The target is an RNase H type-1 domain-containing protein from Lactobacillales, possibly just one domain of it: MLKVYTDAAVNGNPGSAGIGIVISGNGIYEQLAIPLSGKWDNHSAEWEAMRIAIKWVETNQTLDSLILLYTDSQVVARSISKKYVKNINFKPFLTDCLSSLNHFPFYEIHWIPEKQNKGADNLAKQGLQKAINS

The starting binder was an 80-residue minibinder: GPLQKAIDATKAEIRILTIMLAKFKAKIKEVKRQIAENDDKGSPEYKKLKTLLRILKRFVREVKAFIAYNKRLLAALQAQ

Here is the predicted structure of the unmutated complex.
């Protein structure tokens, strides 16, 4: 099974942003610190972190993989779990995430406290610093 | 501190894995019913159900093994 942790870091609201992704399992260990272009609010940055992580999984995993997704964003976790979101601004993110996830018959998404997401948080801050310096 | 953070994270992982195990076991029961109800054992649908059952059984073994690992880790952390 593959475990995927995501987080985002934003400087301002909206502001420069970075995302962090930790991927482990199935013989893989990846740490991604990715700067985002443009300006982001906290929620949209968290959605982008998950969207990019799911795209990585779709590209790099076979369809018989068990995928475990972890986020400290309640909105992202609830929306993907329910396959629904009211906020029109989040619908494109949810649609893209579900389009990729529908290739995997077995995935779970879980909310975790920020204290339990330190690896992805540190990478998100690194990604943010890259965005500021660019 | 670091020890208590590791204990809390290990407990949370056990809870997550235990919920997943129950879901997969329930899905196996449902897939077994669908296989039993399928009259055409040569059909693409029957073949897909058999493949799905094999994958689910593999996931149950993996999740059980990871629950056991995390329970041993928890016991070791709590003994410190």
């Amino acid at each position: 099974m593959l475990k995927v942790y995501t987080d985002a870091a934003v400087n301002g609201n909206p502001g420069s942003a970075g995302i962090g992704i930790v991927i482990s399992g199935n013989g893989i260990y990846e740490q991604l610190a990715i700067p985002l272009s443009g300006k982001w609010d906290n929620h949209s940055a968290e959605w982008e972190a998950m969207r990019i992580a799911i795209k990585w999984v779709e590209t790099n995993q076979t369809l018989d993989s068990l995928i475990l997704l972890y986020t400290d964003s309640q909105v992202v976790a609830r929306s993907i779990s329910k396959k629904y979101v009211k906020n029109i601004n989040f619908k494109p993110f949810l649609t893209d995430c579900l389009s990729s996830l529908n290739h995997f018959p077995f995935y779970e998404i879980h909310w975790i406290p920020e204290k339990q997401n330190k690896g992805a948080d540190n990478l998100a801050k690194q990604g943010l610093q890259k965005a500021i310096n660019s | 501190g670091p020890l208590q953070k590791a204990i809390d994270a290990t407990k949370a992982e056990i809870r997550i894995l235990t919920i997943m195990l129950a879901k997969f076991k329930a899905k196996i029961k449902e897939v077994k019913r669908q296989i039993a109800e399928n009259d055409d054992k040569g059909s693409p649908e029957y073949k897909k159900l058999k493949t799905l059952l094999r994958i689910l059984k593999r996931f149950v073994r993996e999740v059980k093994a990871f629950i056991a690992y995390n329970k041993r880790l928890l016991a070791a952390l709590q003994a410190q």

The site centered on the target's strand residues K3, L68, Y70, F106, E108 and H110, bordered by loop residues M1, D64, S65 and L66. The binder's first helix laid I16, L17, M20 and F24 against this surface, flanked by salt bridges from E13 and K23. Its second helix covered target M1, F106 and the loop around D64. All structures and binding changes here were computed, and none was confirmed by measurement.

Each design made one binder edit to the current lead, initially the starting sequence.

## Design 1: position 23

K to H at position 23 replaced a lysine that formed a salt bridge with target E108. The edit was predicted to hurt binding. No reliable pose emerged, so the lost charge pairing is only a possible explanation in this background.

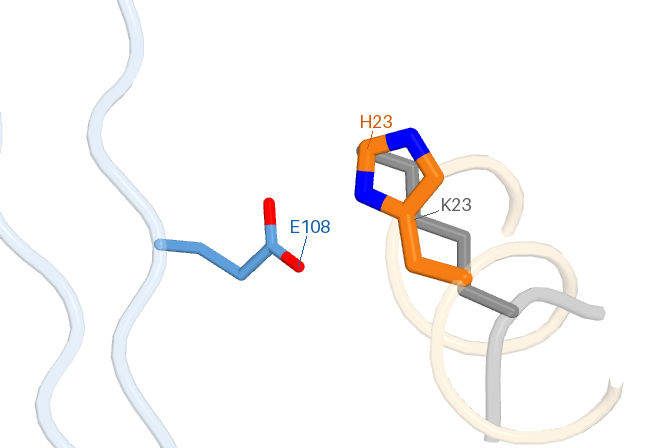
K to H at position 23 near target E108, with the old side chain gray, the new one orange and target residues blue. Only one of the repeated predictions is pictured each time, with dashes for its possible hydrogen bonds; the text counts only contacts that most of the models share.

## Design 2: position 17

L to W at position 17 changed a leucine resting against target M1. With this edit, the modelled association deteriorated. The binder could not be placed with confidence, though the indole may have been too bulky.

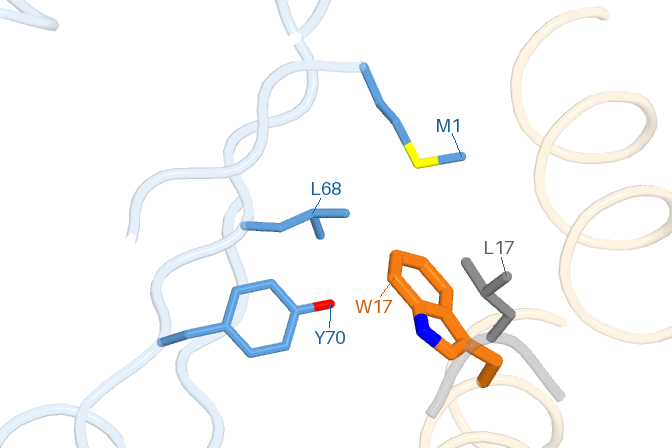
L to W at position 17, with target M1, L68 and Y70.

## Design 3: position 23

K to S at position 23 again replaced the partner of target E108. The predicted complex appeared less stable than the current lead's. Serine is short and uncharged, but without a dependable pose the cause stayed open.

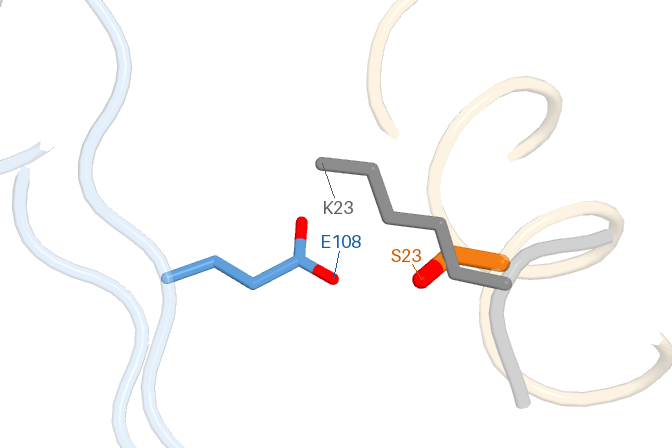
K to S at position 23, with target E108.

## Design 4: position 62

E to S at position 62 shortened a second-helix residue that hydrogen-bonded to the backbone of target M1. In the prediction, this seemed to hurt binding. The resulting geometry was too uncertain to show why.

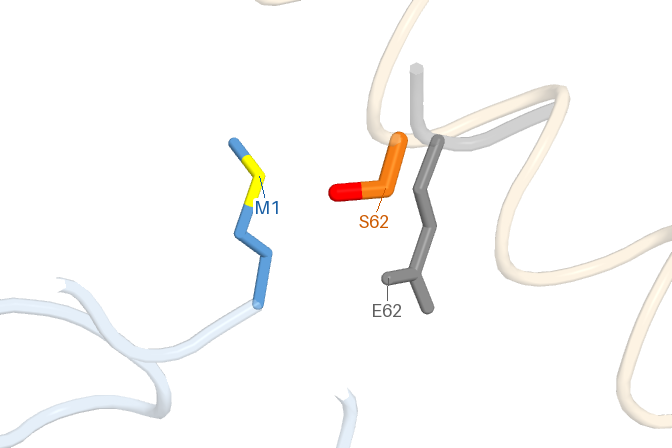
E to S at position 62, with target M1.

## Design 5: position 20

M to V at position 20 altered a first-helix residue lying against target L66, L68 and E108. The computed association improved, and this became the current lead. Valine kept target L68 and E108 and exchanged L66 for H110, while binder K23 settled against target E108. A compact side chain may have let the helix sit more snugly on the strands.

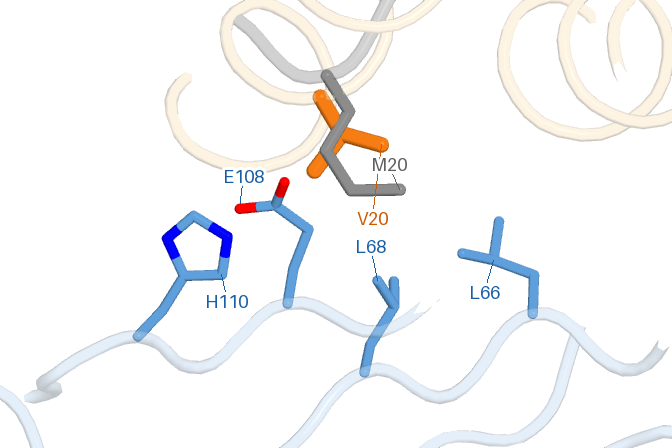
M to V at position 20, with target L66, L68, E108 and H110.

## Design 6: position 16

I to S at position 16 replaced an isoleucine nestled against target Y70 and H110. Carrying serine, the complex was predicted to be far less stable. No trustworthy pose was found, but a small polar group would probably cover those two rings poorly.

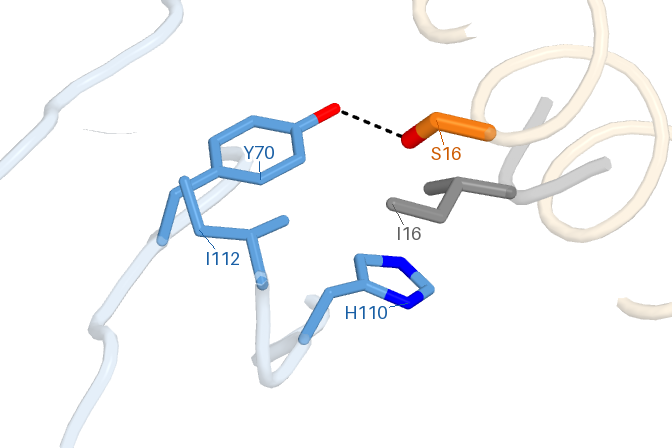
I to S at position 16, with target Y70, H110 and I112.

## Design 7: position 5

K to D at position 5 reversed a charge early in the first helix, where lysine had no lasting target contact. The edit was predicted to help binding and joined V20 in the current lead. Aspartate formed a salt bridge with target K118, probably turning an unfavorable charge into an attraction.

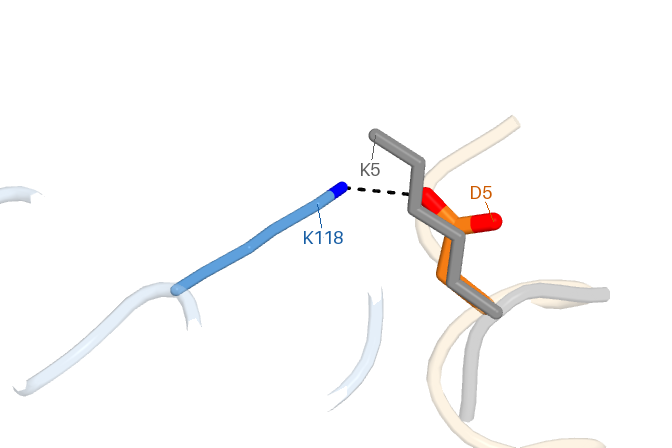
K to D at position 5, with target K118.

## Design 8: position 23

K to H at position 23 returned, now with the lysine both leaning on target E108 and salt-bridging it. The modelled association held, and the lead kept lysine. Histidine touched and hydrogen-bonded to target E108. Since the same edit had hurt earlier, V20 and D5 may have made the interface more tolerant.

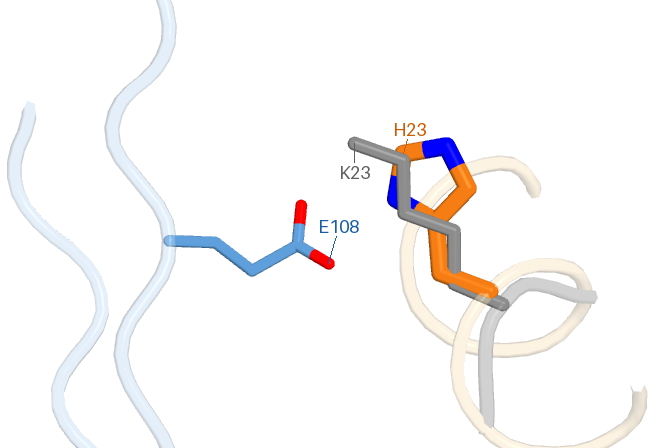
K to H at position 23, beside target E108.

## Design 9: position 56

L to Y at position 56 enlarged a second-helix residue touching target F106. The computed complex appeared about as stable as the current lead's, so the edit was left out. Tyrosine met target P105 and hydrogen-bonded to its backbone. Binder I55 and F59 also gained target P105, and V20 reached target F106 as L52 lost it, suggesting a rearrangement with little net benefit.

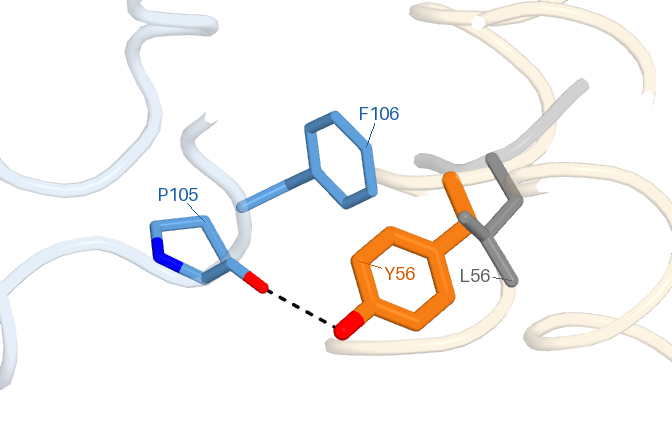
L to Y at position 56, with target P105 and F106.

## Design 10: position 43

S to D at position 43 changed a binder loop residue with no persistent target contact. This seemed not to matter for predicted binding and was not kept. Aspartate found no partner either, probably being too far away.

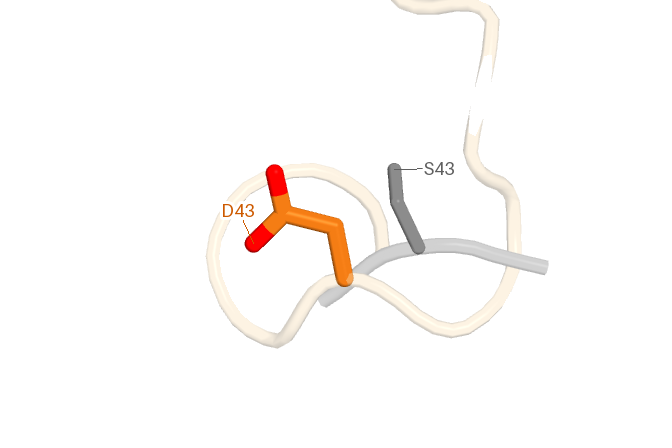
S to D at position 43, with no target residue close enough to draw.

## Design 11: position 13

E to D at position 13 shortened a side chain that salt-bridged target K3 and hydrogen-bonded to target Y70. The predicted association deteriorated. Aspartate retained both interactions, so the contacts alone did not explain the loss. Its shorter reach may have strained their geometry.

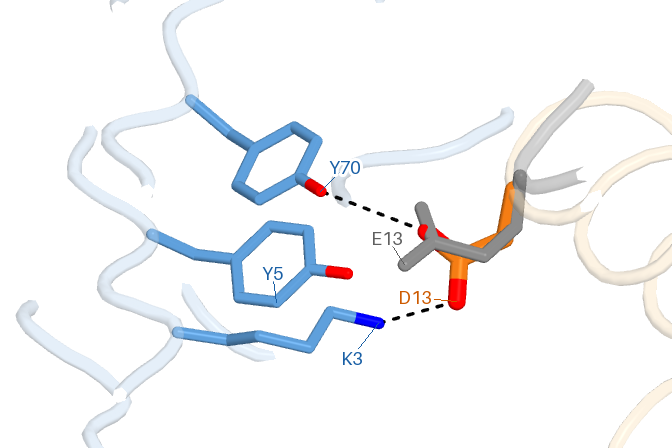
E to D at position 13, with target K3, Y5 and Y70.

## Design 12: position 19

I to L at position 19 changed the branching of a residue that did not consistently touch the target. The modelled complex appeared about equally stable, and isoleucine stayed. Leucine made no lasting contact either, which likely explains the tie.

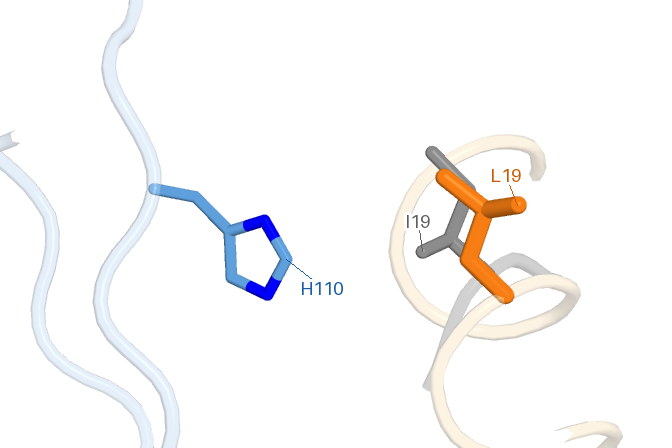
I to L at position 19, with target H110.

## Design 13: position 24

F to L at position 24 replaced a ring lying against target L66 and F106. The edit was predicted to help binding greatly and entered the current lead. Leucine touched only target F106, while binder E13, I19 and K23 gained close contacts with target Y70, H110 and F106, respectively. Binder L52 and L56 lost target F106, and binder F66 lost target K3. Removing bulk plausibly seated the first helix better, outweighing those second-helix losses.

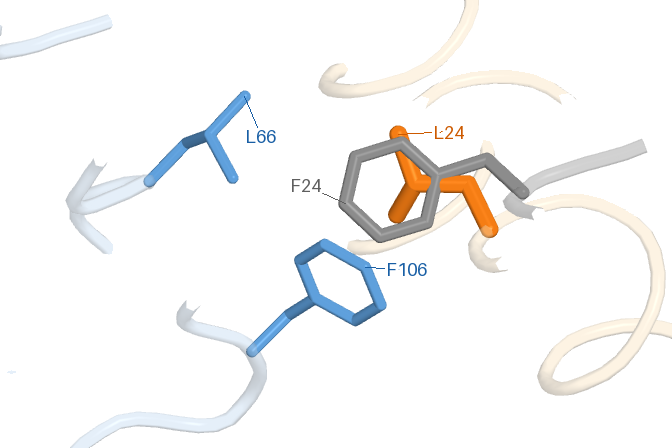
F to L at position 24, with target L66 and F106.

## Design 14: position 55

I to Y at position 55 put a ring where isoleucine met target D64 and P105. The computed association held, leaving the lead unchanged. Tyrosine kept both partners, while target F106 gained binder K27 and L56 and lost K23. This spot apparently had room for a ring without rewarding it.

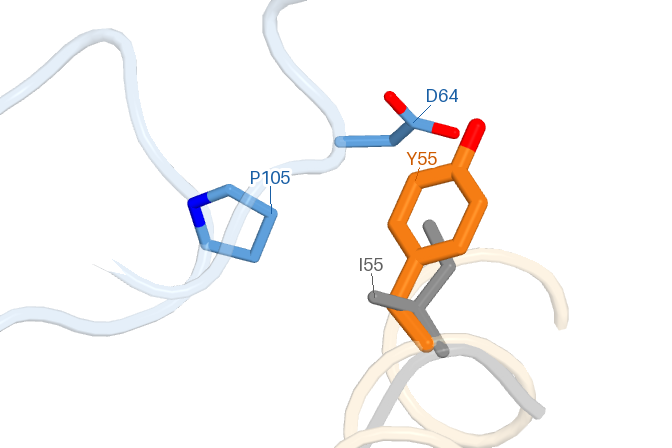
I to Y at position 55, with target D64 and P105.

## Design 15: position 62

E to N at position 62 replaced the glutamate hydrogen-bonded to the backbone of target M1. The predicted complex appeared about as stable as the current lead's, and glutamate stayed. Asparagine only grazed target M1, so that bond seemed dispensable here. Serine's earlier loss could reflect either its side chain or the different background.

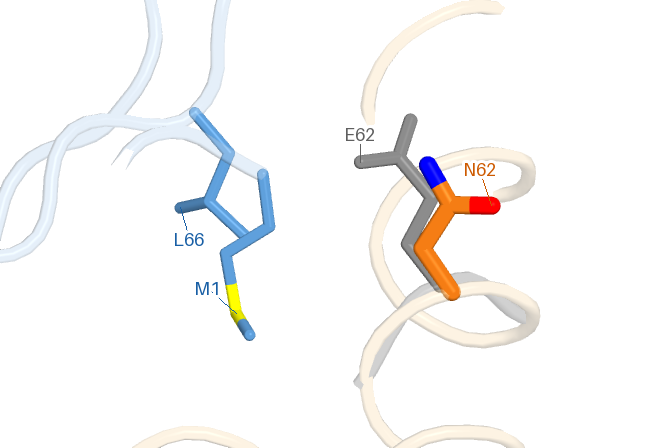
E to N at position 62, with target M1 and L66.

## Design 16: position 17

L to F at position 17 enlarged the leucine beside target M1. In the model, this seemed to hurt binding. Phenylalanine reached target M1, K3 and L68, but binder E13 no longer lay snugly against target Y70, nor I19 against target H110. As perhaps with tryptophan, the ring may have nudged the helix out of place.

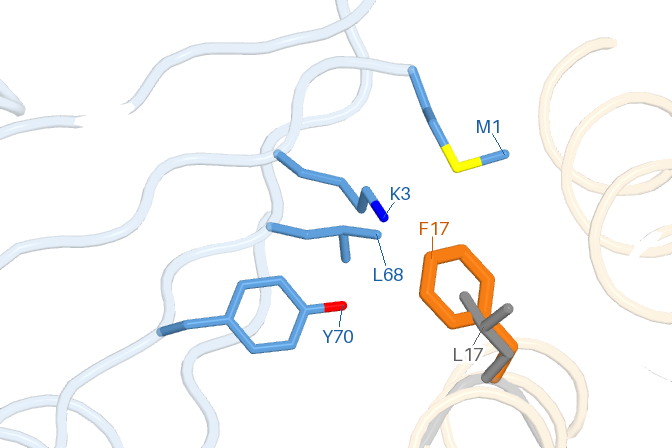
L to F at position 17, with target M1, K3, L68 and Y70.

## Design 17: position 23

K to Q at position 23 neutralized a lysine that lay along target F106 and E108 and salt-bridged the latter. The predicted association held, and lysine was retained. Glutamine touched both residues without the salt bridge, suggesting that the charge was unnecessary in this lead.

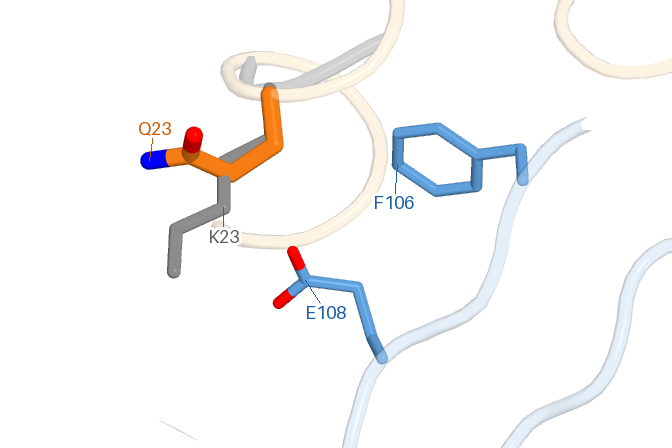
K to Q at position 23, with target F106 and E108.

## Design 18: position 12

A to F at position 12 enlarged a residue that just brushed target Q116. The modelled complex appeared about as stable as before, so alanine stayed. The ring met target W111, I112, P113 and Q116, and binder K27 reached target F106, but D5 lost its salt bridge with target K118. The gains and the loss may have cancelled.

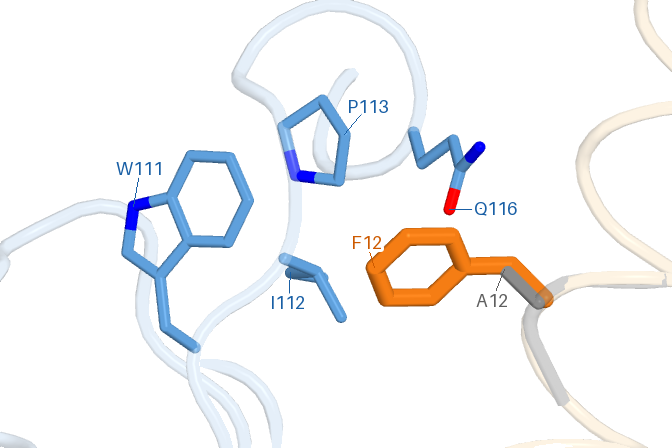
A to F at position 12, with target W111, I112, P113 and Q116.

## Design 19: position 55

I to L at position 55 reshaped the side chain against target D64 and P105. This seemed not to matter for computed binding and was not carried forward. Leucine kept only target D64, while binder L56 regained target F106, possibly an even trade.

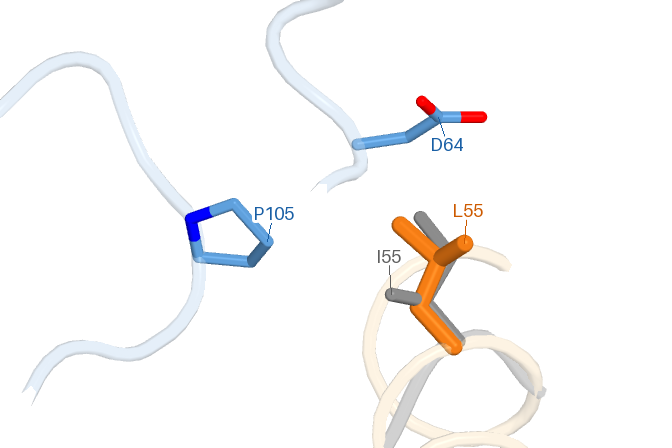
I to L at position 55, with target D64 and P105.

## What the predictions favor

The best overall was design 13, predicted to bind far better than the start. It combined K to D at position 5, M to V at position 20 and F to L at position 24: GPLQDAIDATKAEIRILTIVLAKLKAKIKEVKRQIAENDDKGSPEYKKLKTLLRILKRFVREVKAFIAYNKRLLAALQAQ

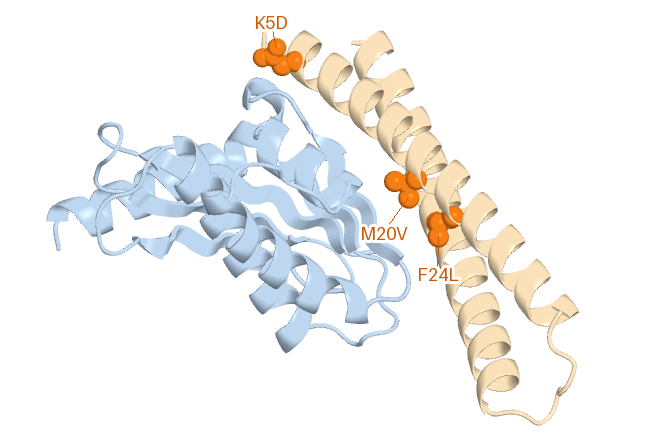
The whole final complex, with the target pale blue, the binder pale orange and side chains that differ from the start as orange spheres.

The predictions favor a first helix that meets the target's strands with modest aliphatic side chains: I16 on target Y70 and H110, L17 on target M1, V20 on target L68, F106 and E108, and L24 on target F106. They also favor acids facing the target's lysines, with D5 pairing with target K115 and K118 and a full-length glutamate at position 13 reaching target K3 and Y70.

On the second helix, binder R58 paired with target D64, F59 spanned target D64 to L66, P105 and F106, and F66 touched target M1, though none was varied. Binder positions 55 and 56 tolerated other sizeable side chains without predicted gain. K23 and E62 remain sensible defaults, although later leads accepted histidine or glutamine at 23 and asparagine at 62.

The binder choices to avoid, by these predictions, are serine at 16 above all, aromatic rings at 17, phenylalanine at 24, methionine at 20, lysine at 5 and aspartate at 13. Serine at 23 or 62 and histidine at 23 also hurt in the starting background. Overall, the models favor side chains that let the first helix fit closely over larger ones that merely touch more of the target.